# A nanobody against a mycobacterial DUF2694 protein

The binder covers a largely helical face of a DUF2694 domain-containing protein from Mycobacterium sp., along with a neighboring strand and loop. No assay has been run, so the structures and all effects on binding described here are a model's predictions.

Target sequence: MQTQTESPTYVESSRDGAVMVEIDSDGLVQRVQIEPEVNAEWTAEVLAERLFHLYTLAVMRARCDHLKRMNEAGADLPPSDAWPSQEQVAAYRARWVTF

Starting nanobody (VHH): QVQLQESGGGLVQAGGSLRLSCAASGSGFRFVIMGWYRQAPGKEREFVATIFVVGVTLYADSVKGRFTISRDNAKNTVYLQMNSLKPEDTAVYYCAVYAIPRSPGAFPYRYWGQGTQVTVSS

Predicted structure:
């Protein structure tokens, strides 16, 4: 049986999947995909803002998961500004990632 | 807090080139998107170009093929290489950055520089 030792990646996308950002667990961007129809439907300015929100949400998820792993290992740390709770991740998605 | 230092503006003849720079600093922030806007007298500020931390670039149609945006992630500095300049490119050019605090879920902010004048004479 093969165990996984690599950190996960985190993917966030628009609702139809036409715009996507993927990061590793350290917040380093691995991939950004933009389908051609987005260029016809979104201005470059709107696209830039929406990519920022997808990236931000992915980072929050990675940090949320990291906090969970530390606490499962016995660290017993509360959520903080650097380590968002699942509730904070959901609130950011609901407020900013509506596309 | 975030501070932006712009440079590189000036007077140039049509057909010439200029290179703008904007260095971003601020403990506690990661600079995800860096870009340029411009505002000519009597007009609204308009988008010029933006670059993502991984080098994805977006340009206004009016500057595609003439302007190139780039960034140096080690210096948190964004550049705008402006070639084949036209009198209609005359404007104050503003650096803009979207920064995320290292405290995730806190306020994503767009920050503006003070602007640098670019004047293209015919």
């Amino acid at each position: 049986m093969q165990t996984q030792t690599e950190s996960p990646t985190y993917v966030e996308s628009s609702r139809d999947g036409a715009v996507m950002v993927e990061i590793d667990s350290d917040g380093l961007v691995q991939r950004v995909q933009i389908e051609p129809e987005v260029n016809a439907e979104w201005t470059a300015e709107v696209l830039a803002e929406r990519l920022f929100h997808l990236y931000t949400l992915a980072v929050m998820r990675a940090r949320c998961d990291h906090l969970k792993r530390m606490n499962e290992a016995g660290a017993d740390l509360p959520p903080s500004d650097a380590w968002p709770s699942q509730e904070q991740v959901a609130a950011y998605r609901a407020r900013w990632v509506t596309f | 807090q975030v501070q932006l230092q712009e440079s590189g503006g000036g007077l140039v003849q049509a057909g010439g080139s200029l290179r703008l720079s904007c260095a971003a600093s601020g403990s506690g922030f990661r600079f995800v998107i860096m870009g340029w806007y411009r505002q000519a007298p009597g007009k609204e500020r308009e988008f010029v170009a933006t670059i993502f931390v991984v080098g994805v670039t977006l340009y206004a149609d009016s500057v595609k093929g003439r302007f190139t945006i780039s960034r140096d992630n080690a210096k948190n500095t964004v550049y705008l290489q402006m070639n084949s300049l036209k009198p209609e490119d005359t404007a104050v050019y503003y650096c803009a950055v979207y920064a995320i605090p290292r405290s995730p879920g806190a306020f994503p902010y767009r920050y503006w520089g003070q602007g640098t004048q670019v004047t293209v004479s015919s």

Residues are numbered sequentially along each chain, not by an antibody scheme. At the start, the binder's CDR1 meets target F52 and Y55, while CDR2 covers target V29, V32, L47, A48 and L51. Framework F47 lies against target A44 and E45. In CDR3, Y98 touches target F52 and R110 forms a salt bridge with target E49. Both chains have a V32 and an F52, and mutations always refer to the binder.

## Candidate 1: I100V

I100V, in CDR3, leaves the modelled interface about as good as the starting one. The isoleucine has no stable contact, whereas the valine reaches target Y55. This small apolar contact brings no evident gain, and I100 stays.

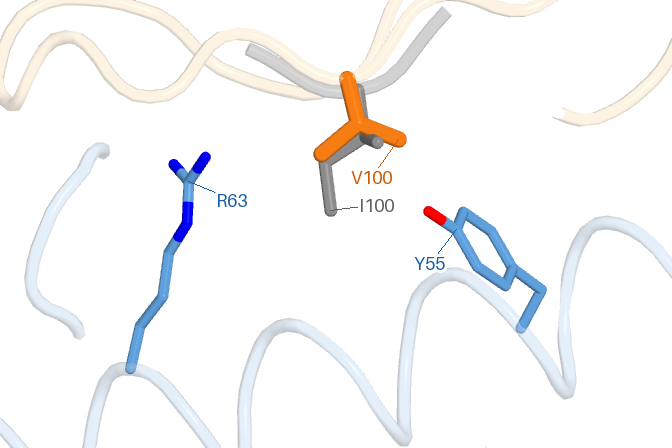
I100V near target Y55 and R63, with the old binder laid onto the new pose; close-ups show the old side chain in gray, the new in orange and target residues in blue. Here and below, any dashes link polar atoms that lie close in one sampled model; only those that persist from model to model count as bonds in the text.

## Candidate 2: L58S

L58S, in CDR2, is strongly disfavored by the calculation. Leucine rests against target L47 and A48, but with serine the model cannot place the binder reliably. A short, polar side chain probably leaves this greasy patch poorly covered.

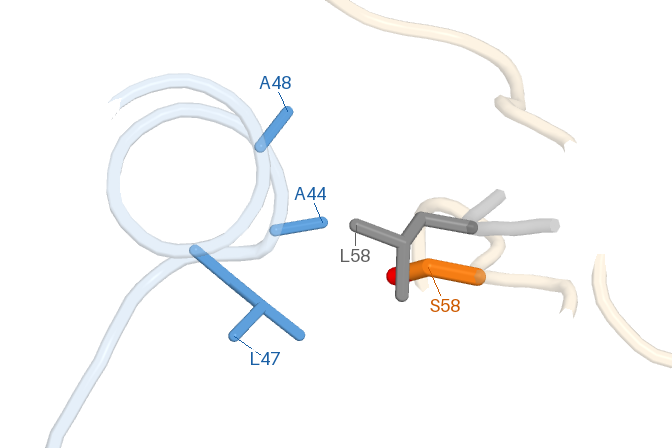
L58S with target A44, L47 and A48.

## Candidate 3: V32R

V32R, in CDR1, makes a poorer predicted binder. Valine lies against the ring of target Y55, and with arginine the binding geometry becomes uncertain. A long, charged side chain seems ill suited to this compact apolar contact. The starting sequence remains the best design so far.

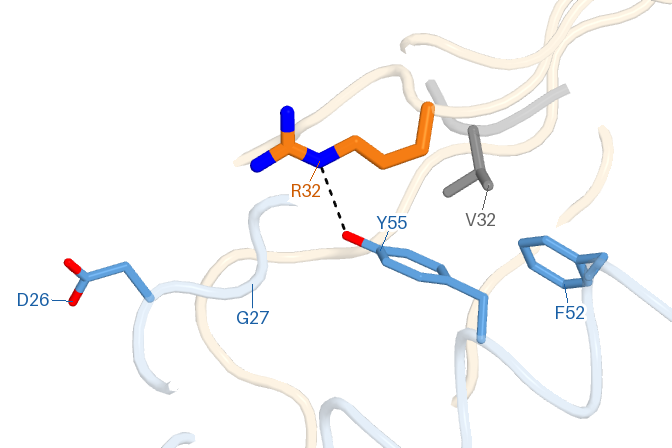
V32R with target D26, G27, F52 and Y55.

## Candidate 4: L58I and S103N

Together, L58I in CDR2 and S103N in CDR3 make little difference to the calculation. Isoleucine keeps leucine's contacts with target L47 and A48 and adds A44, while binder F52 gains target V32. Neither serine nor asparagine at 103 engages the target consistently. Neither mutation is kept.

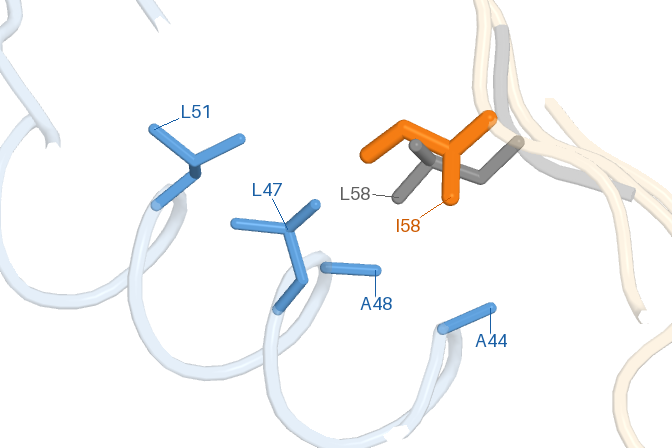
L58I with target A44, L47, A48 and L51.

## Candidate 5: Y59H

With Y59H, in CDR2, the modelled interface neither improves nor deteriorates appreciably. Both rings only graze target A44, which suggests a peripheral position. New contacts elsewhere, from binder I100 to target Y55 and binder F107 to target Y92, yield no advantage. Y59 stays.

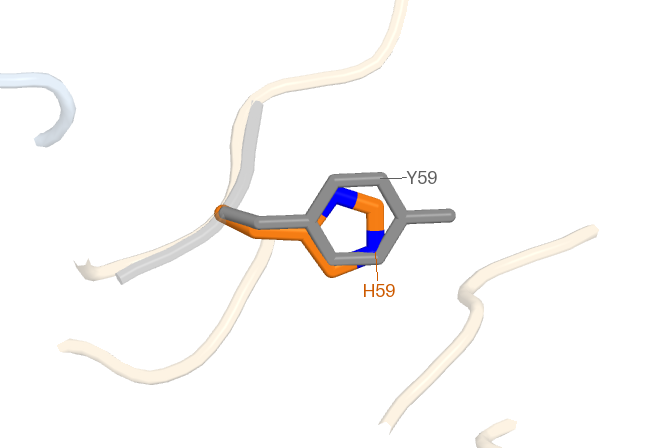
Y59H, with no target residue close enough to be drawn.

## Candidate 6: R102I

R102I, in CDR3, is about as good a predicted binder as the start. Neither side chain holds a lasting contact with the target, which may be why exchanging a charge for a hydrocarbon matters so little. The mutation is dropped.

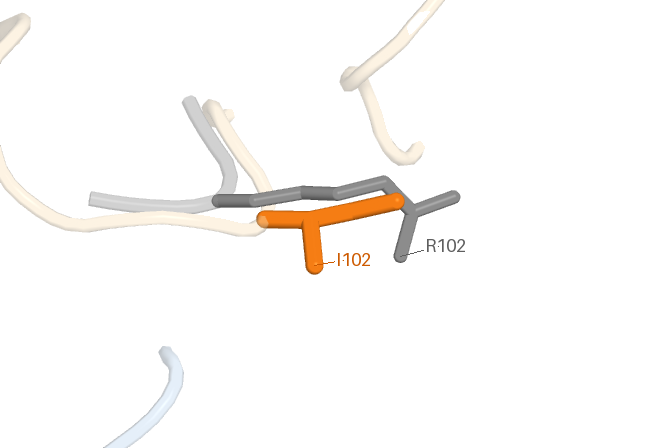
R102I, with the old binder laid onto the new pose and no target residue near enough to draw.

## Candidate 7: P104G

P104G, in CDR3, is favored by the calculation and gives the best design so far. Proline only brushes target R63, and glycine brushes both R63 and A82. Further along the loop, binder P108 now meets target T56. Removing proline's rigid ring plausibly lets CDR3 settle more comfortably against the target.

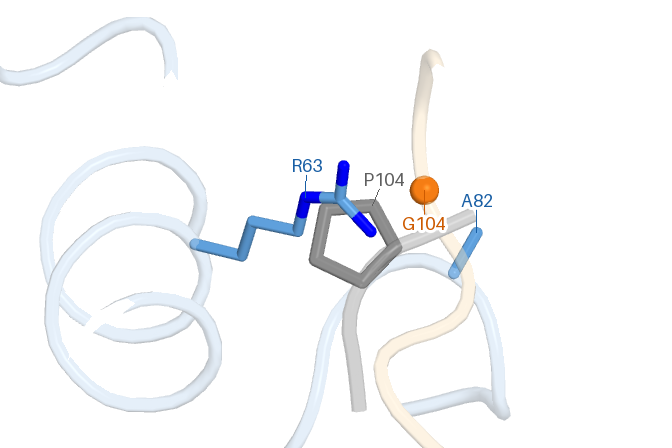
P104G with target R63 and A82, the old binder laid onto the new pose.

## Candidate 8: V32R

Made on the P104G background, V32R causes the modelled interface to deteriorate sharply. Again, valine's contact with target Y55 gives way to an unreliable pose. The altered CDR3 apparently does nothing to accommodate a bulky charge in CDR1, and V32 is retained.

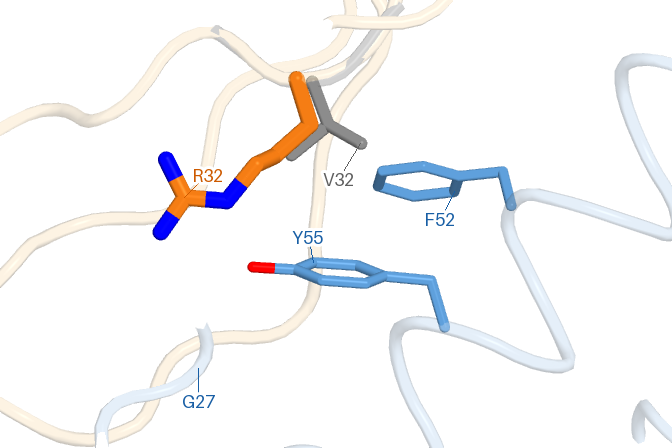
V32R with target G27, F52 and Y55, the variant laid onto the earlier design's pose.

## Candidate 9: L58I

L58I, now without S103N, is neither favored nor disfavored relative to the P104G design. As before, isoleucine covers target L47 and A48 and extends to A44. This CDR2 site seems to accept either isomer, and leucine is carried forward.

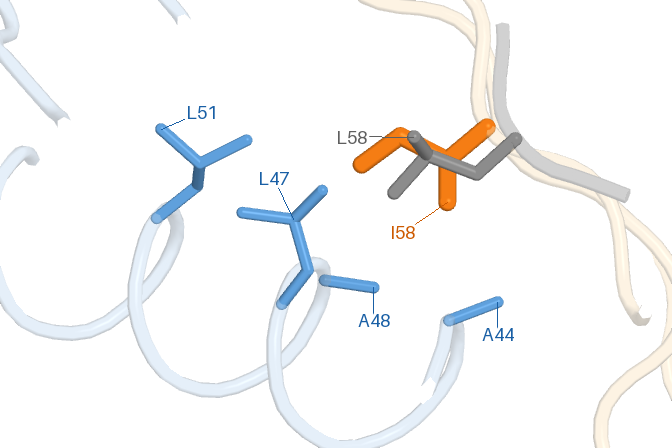
L58I beside target A44, L47, A48 and L51.

## Candidate 10: T50R and Y59Q

The CDR2 pair T50R and Y59Q yields a much poorer predicted binder and is discarded. Originally, T50 skims target A48 and Y59 skims target A44; the double mutant has no dependable placement. Arginine crowding the helix is a reasonable suspicion, since position 59 tolerates histidine, but neither mutation is tested alone.

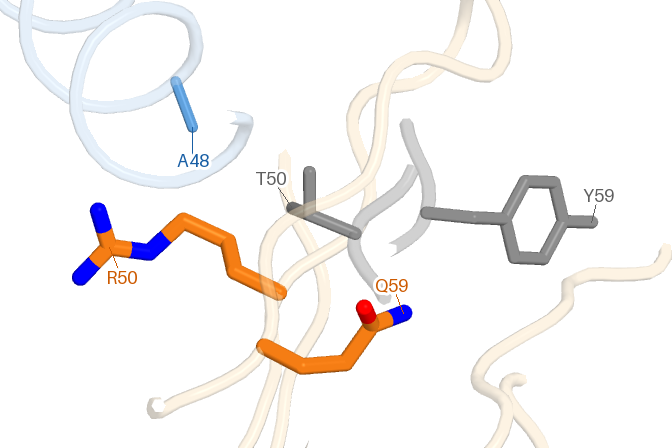
The T50R and Y59Q candidate, with target A48.

## Candidate 11: Y98R

With Y98R, in CDR3, the modelled interface improves greatly, and this becomes the best design so far. Tyrosine offers a contact with target F52. Arginine keeps that contact and adds a salt bridge to target E49, a natural pairing for a residue with an apolar stem and a charged tip.

Elsewhere, binder R30 gains a hydrogen bond to target Y55, framework Y37 gains one to target E45, and binder F52 reaches target Y55. Binder F107 loses target D81. The benefit may therefore include a better seating of the whole binder.

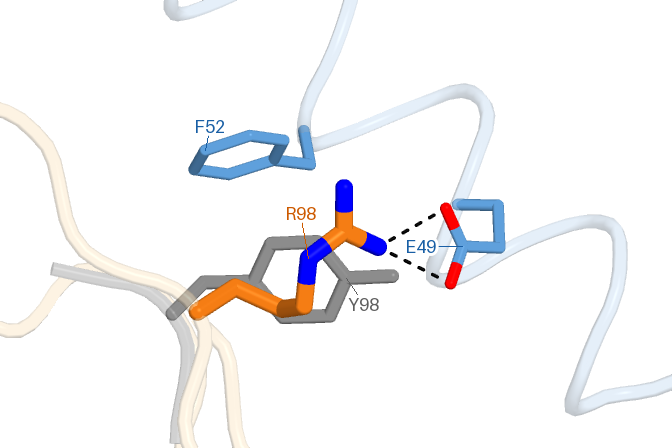
Y98R with target E49 and F52.

## Candidate 12: R98W

At the same position, R98W is heavily disfavored by the calculation. Tryptophan still touches target F52 but cannot form the salt bridge with E49. The hydrogen bonds from binder R30 and Y37 disappear, as does binder V32's contact with target F52. Both aromatics trail arginine here, pointing to the value of its charge, and R98 stays.

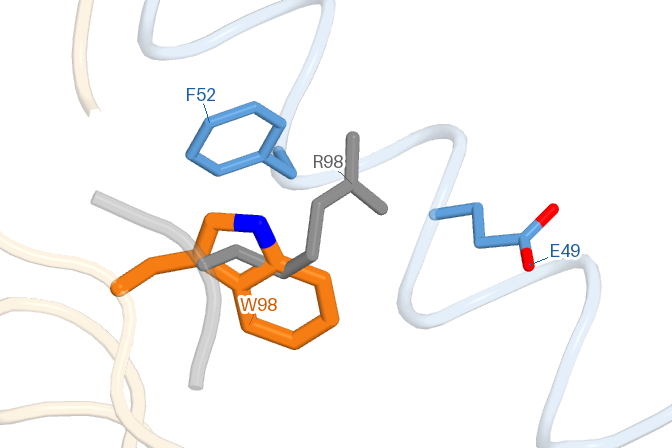
R98W with target E49 and F52.

## Candidate 13: V32P

V32P, in CDR1, is a far poorer predicted binder than the best design so far. Valine now spans target F52 and Y55, while proline reaches only Y55. Binder R30 picks up target L28, but the R30 and Y37 hydrogen bonds are lost, and binder F52 leaves target Y55. Proline's constrained backbone may distort the loop, and valine is kept.

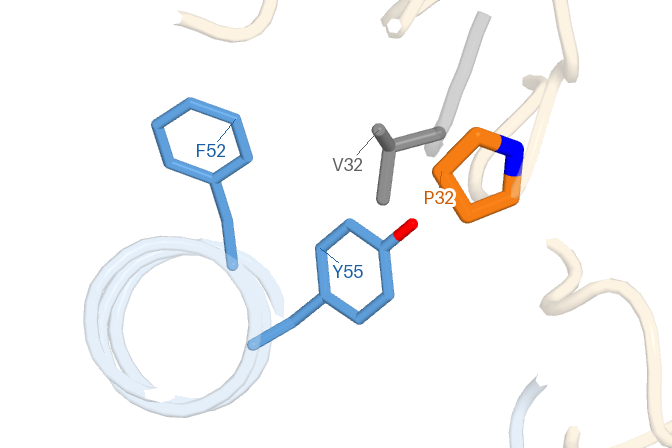
V32P with target F52 and Y55.

## Candidate 14: F52Y

The modelled interface deteriorates severely with F52Y, in CDR2. The binder's phenylalanine nestles among target V21, V32, L51 and Y55, whereas the tyrosine variant has no well-defined pose. The added hydroxyl probably finds neither room nor a polar partner in this hydrophobic pocket. Phenylalanine stays.

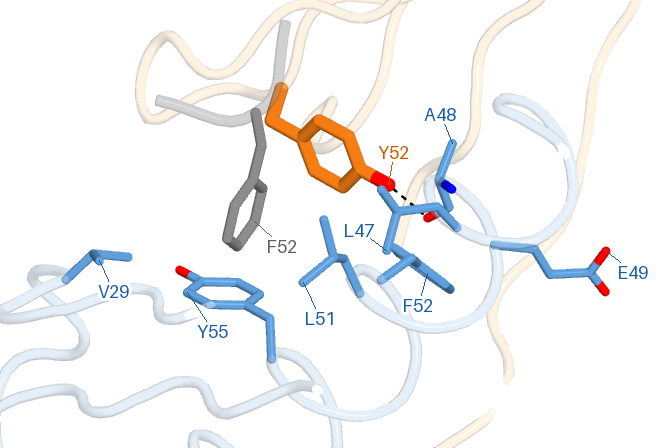
Binder F52Y with target V29, L47, A48, E49, L51, F52 and Y55.

## Candidate 15: G105I

G105I, in CDR3, gives a better predicted binder and becomes the best design so far. Glycine makes only glancing contact with target D81 and P84, while isoleucine sits against P84 and Q88. Binder P108 also gains target W96, and binder R30 now leans on target Y55. The branched side chain likely covers surface that glycine leaves open.

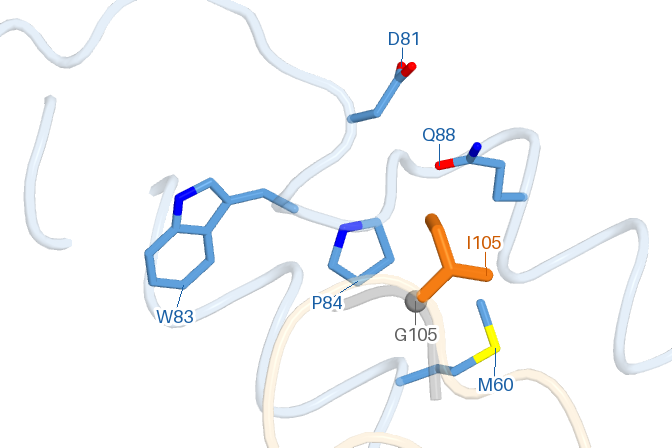
G105I with target M60, D81, W83, P84 and Q88.

## Candidate 16: V32A

The calculation strongly disfavors V32A, in CDR1, so it is not kept. Alanine touches target F52 and Y55, just as valine does. Elsewhere, binder R30, I33 and F52 lose their packing with target Y55, A48 and V21, respectively, while binder V54 gains target V29 and binder I100 gains target Y55. These shifts do not readily explain so large a drop, though alanine may underfill the site.

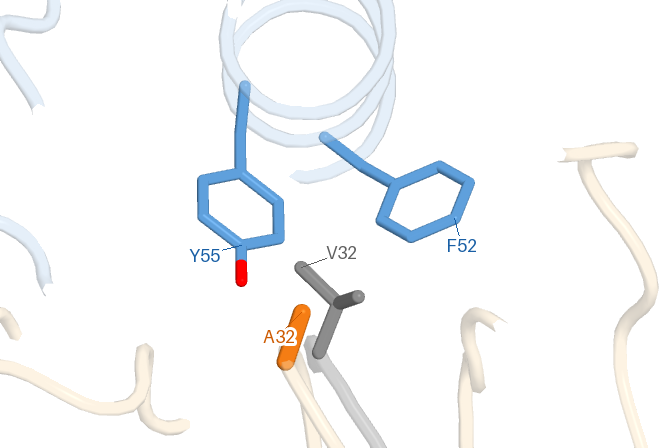
V32A with target F52 and Y55.

## Candidate 17: L58Y

L58Y, in CDR2, makes a much poorer predicted binder and is also set aside. Leucine's fit against target L47 and A48 is replaced by an uncertain binding geometry. Taken with the serine and isoleucine results, this suggests a site that needs a medium-sized aliphatic group.

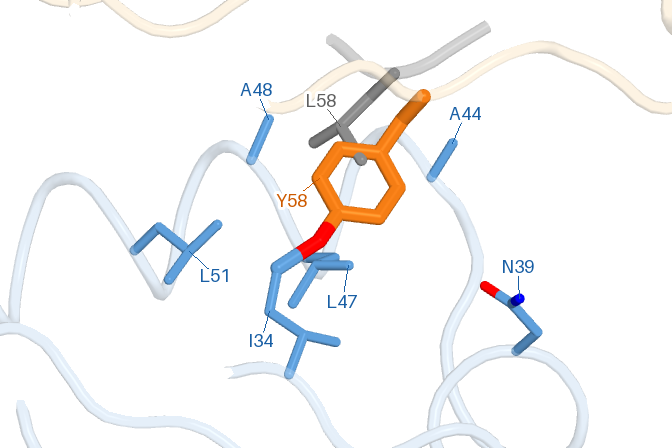
L58Y with target I34, N39, A44, L47, A48 and L51.

## Candidate 18: I33L and S103K

With I33L in CDR1 and S103K in CDR3, the modelled interface improves, and both are kept. Leucine touches target A48 and F52, as isoleucine does. Serine lightly contacts target R63 and A82, and lysine only R63.

Binder V54 gains target V29 and binder I105 gains target M60, while binder T50, F52 and V53 lose target A48, V21 and V29, respectively. The contacts offer no clear explanation, and the gain cannot be assigned to either mutation.

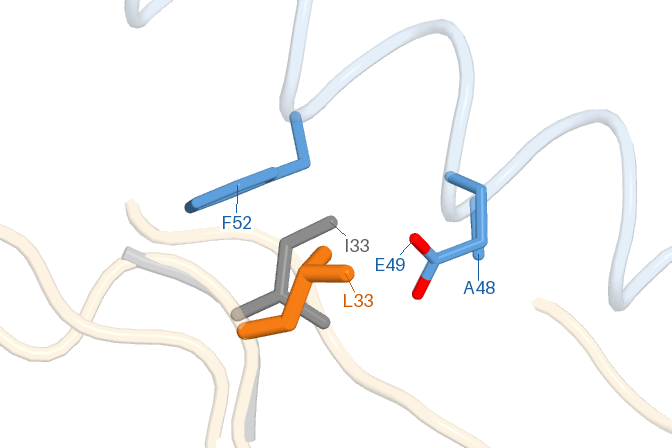
I33L with target A48, E49 and F52.

## The final design

The best design overall carries I33L, Y98R, S103K, P104G and G105I. It is a far better predicted binder than the start, and its interface is modelled with confidence.

Final sequence: QVQLQESGGGLVQAGGSLRLSCAASGSGFRFVLMGWYRQAPGKEREFVATIFVVGVTLYADSVKGRFTISRDNAKNTVYLQMNSLKPEDTAVYYCAVRAIPRKGIAFPYRYWGQGTQVTVSS

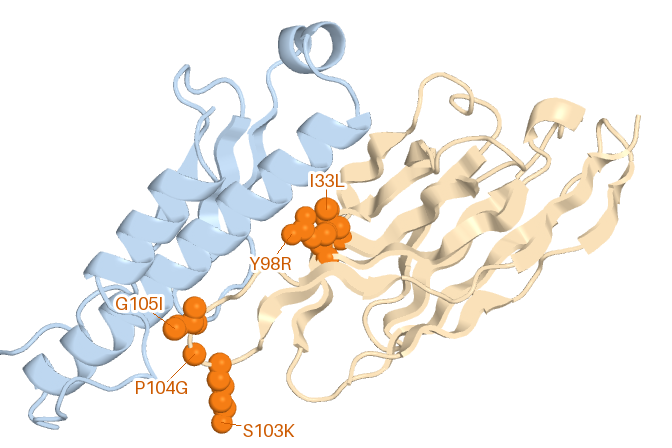
The final complex, with the target in pale blue, the binder in pale orange and side chains that differ from the start as orange spheres.

## What this target wants from a binder

The predictions favor a closely fitted apolar core. Binder position 32 prefers valine against target F52 and Y55, with leucine at 33 beside it in the final design. Position 52 prefers phenylalanine, which ends up among target V29, V32, L51 and Y55. Position 58 takes leucine or isoleucine over target L47 and A48.

Beside this core, the calculation favors arginine at 98, the largest single gain, joining binder R110 in pairing with target E49. Hydrogen bonds from binder Y37 to target E45, and from binder R30 to target Y55 and the D26 backbone, complete the rim, although these binder positions are not varied.

Further along CDR3, the predictions favor glycine at 104 and isoleucine at 105, which finally rests against target M60 and Q88. The backbone of binder residues 101, 102 and 104 hydrogen-bonds to target R63, and binder P108 meets target F52, Y92 and W96.

The substitutions tried alone at 59, 100 and 102 change little. The predictions argue against arginine, proline or alanine at 32, tyrosine at 52, serine or tyrosine at 58, aromatics at 98, and the combination of T50R with Y59Q.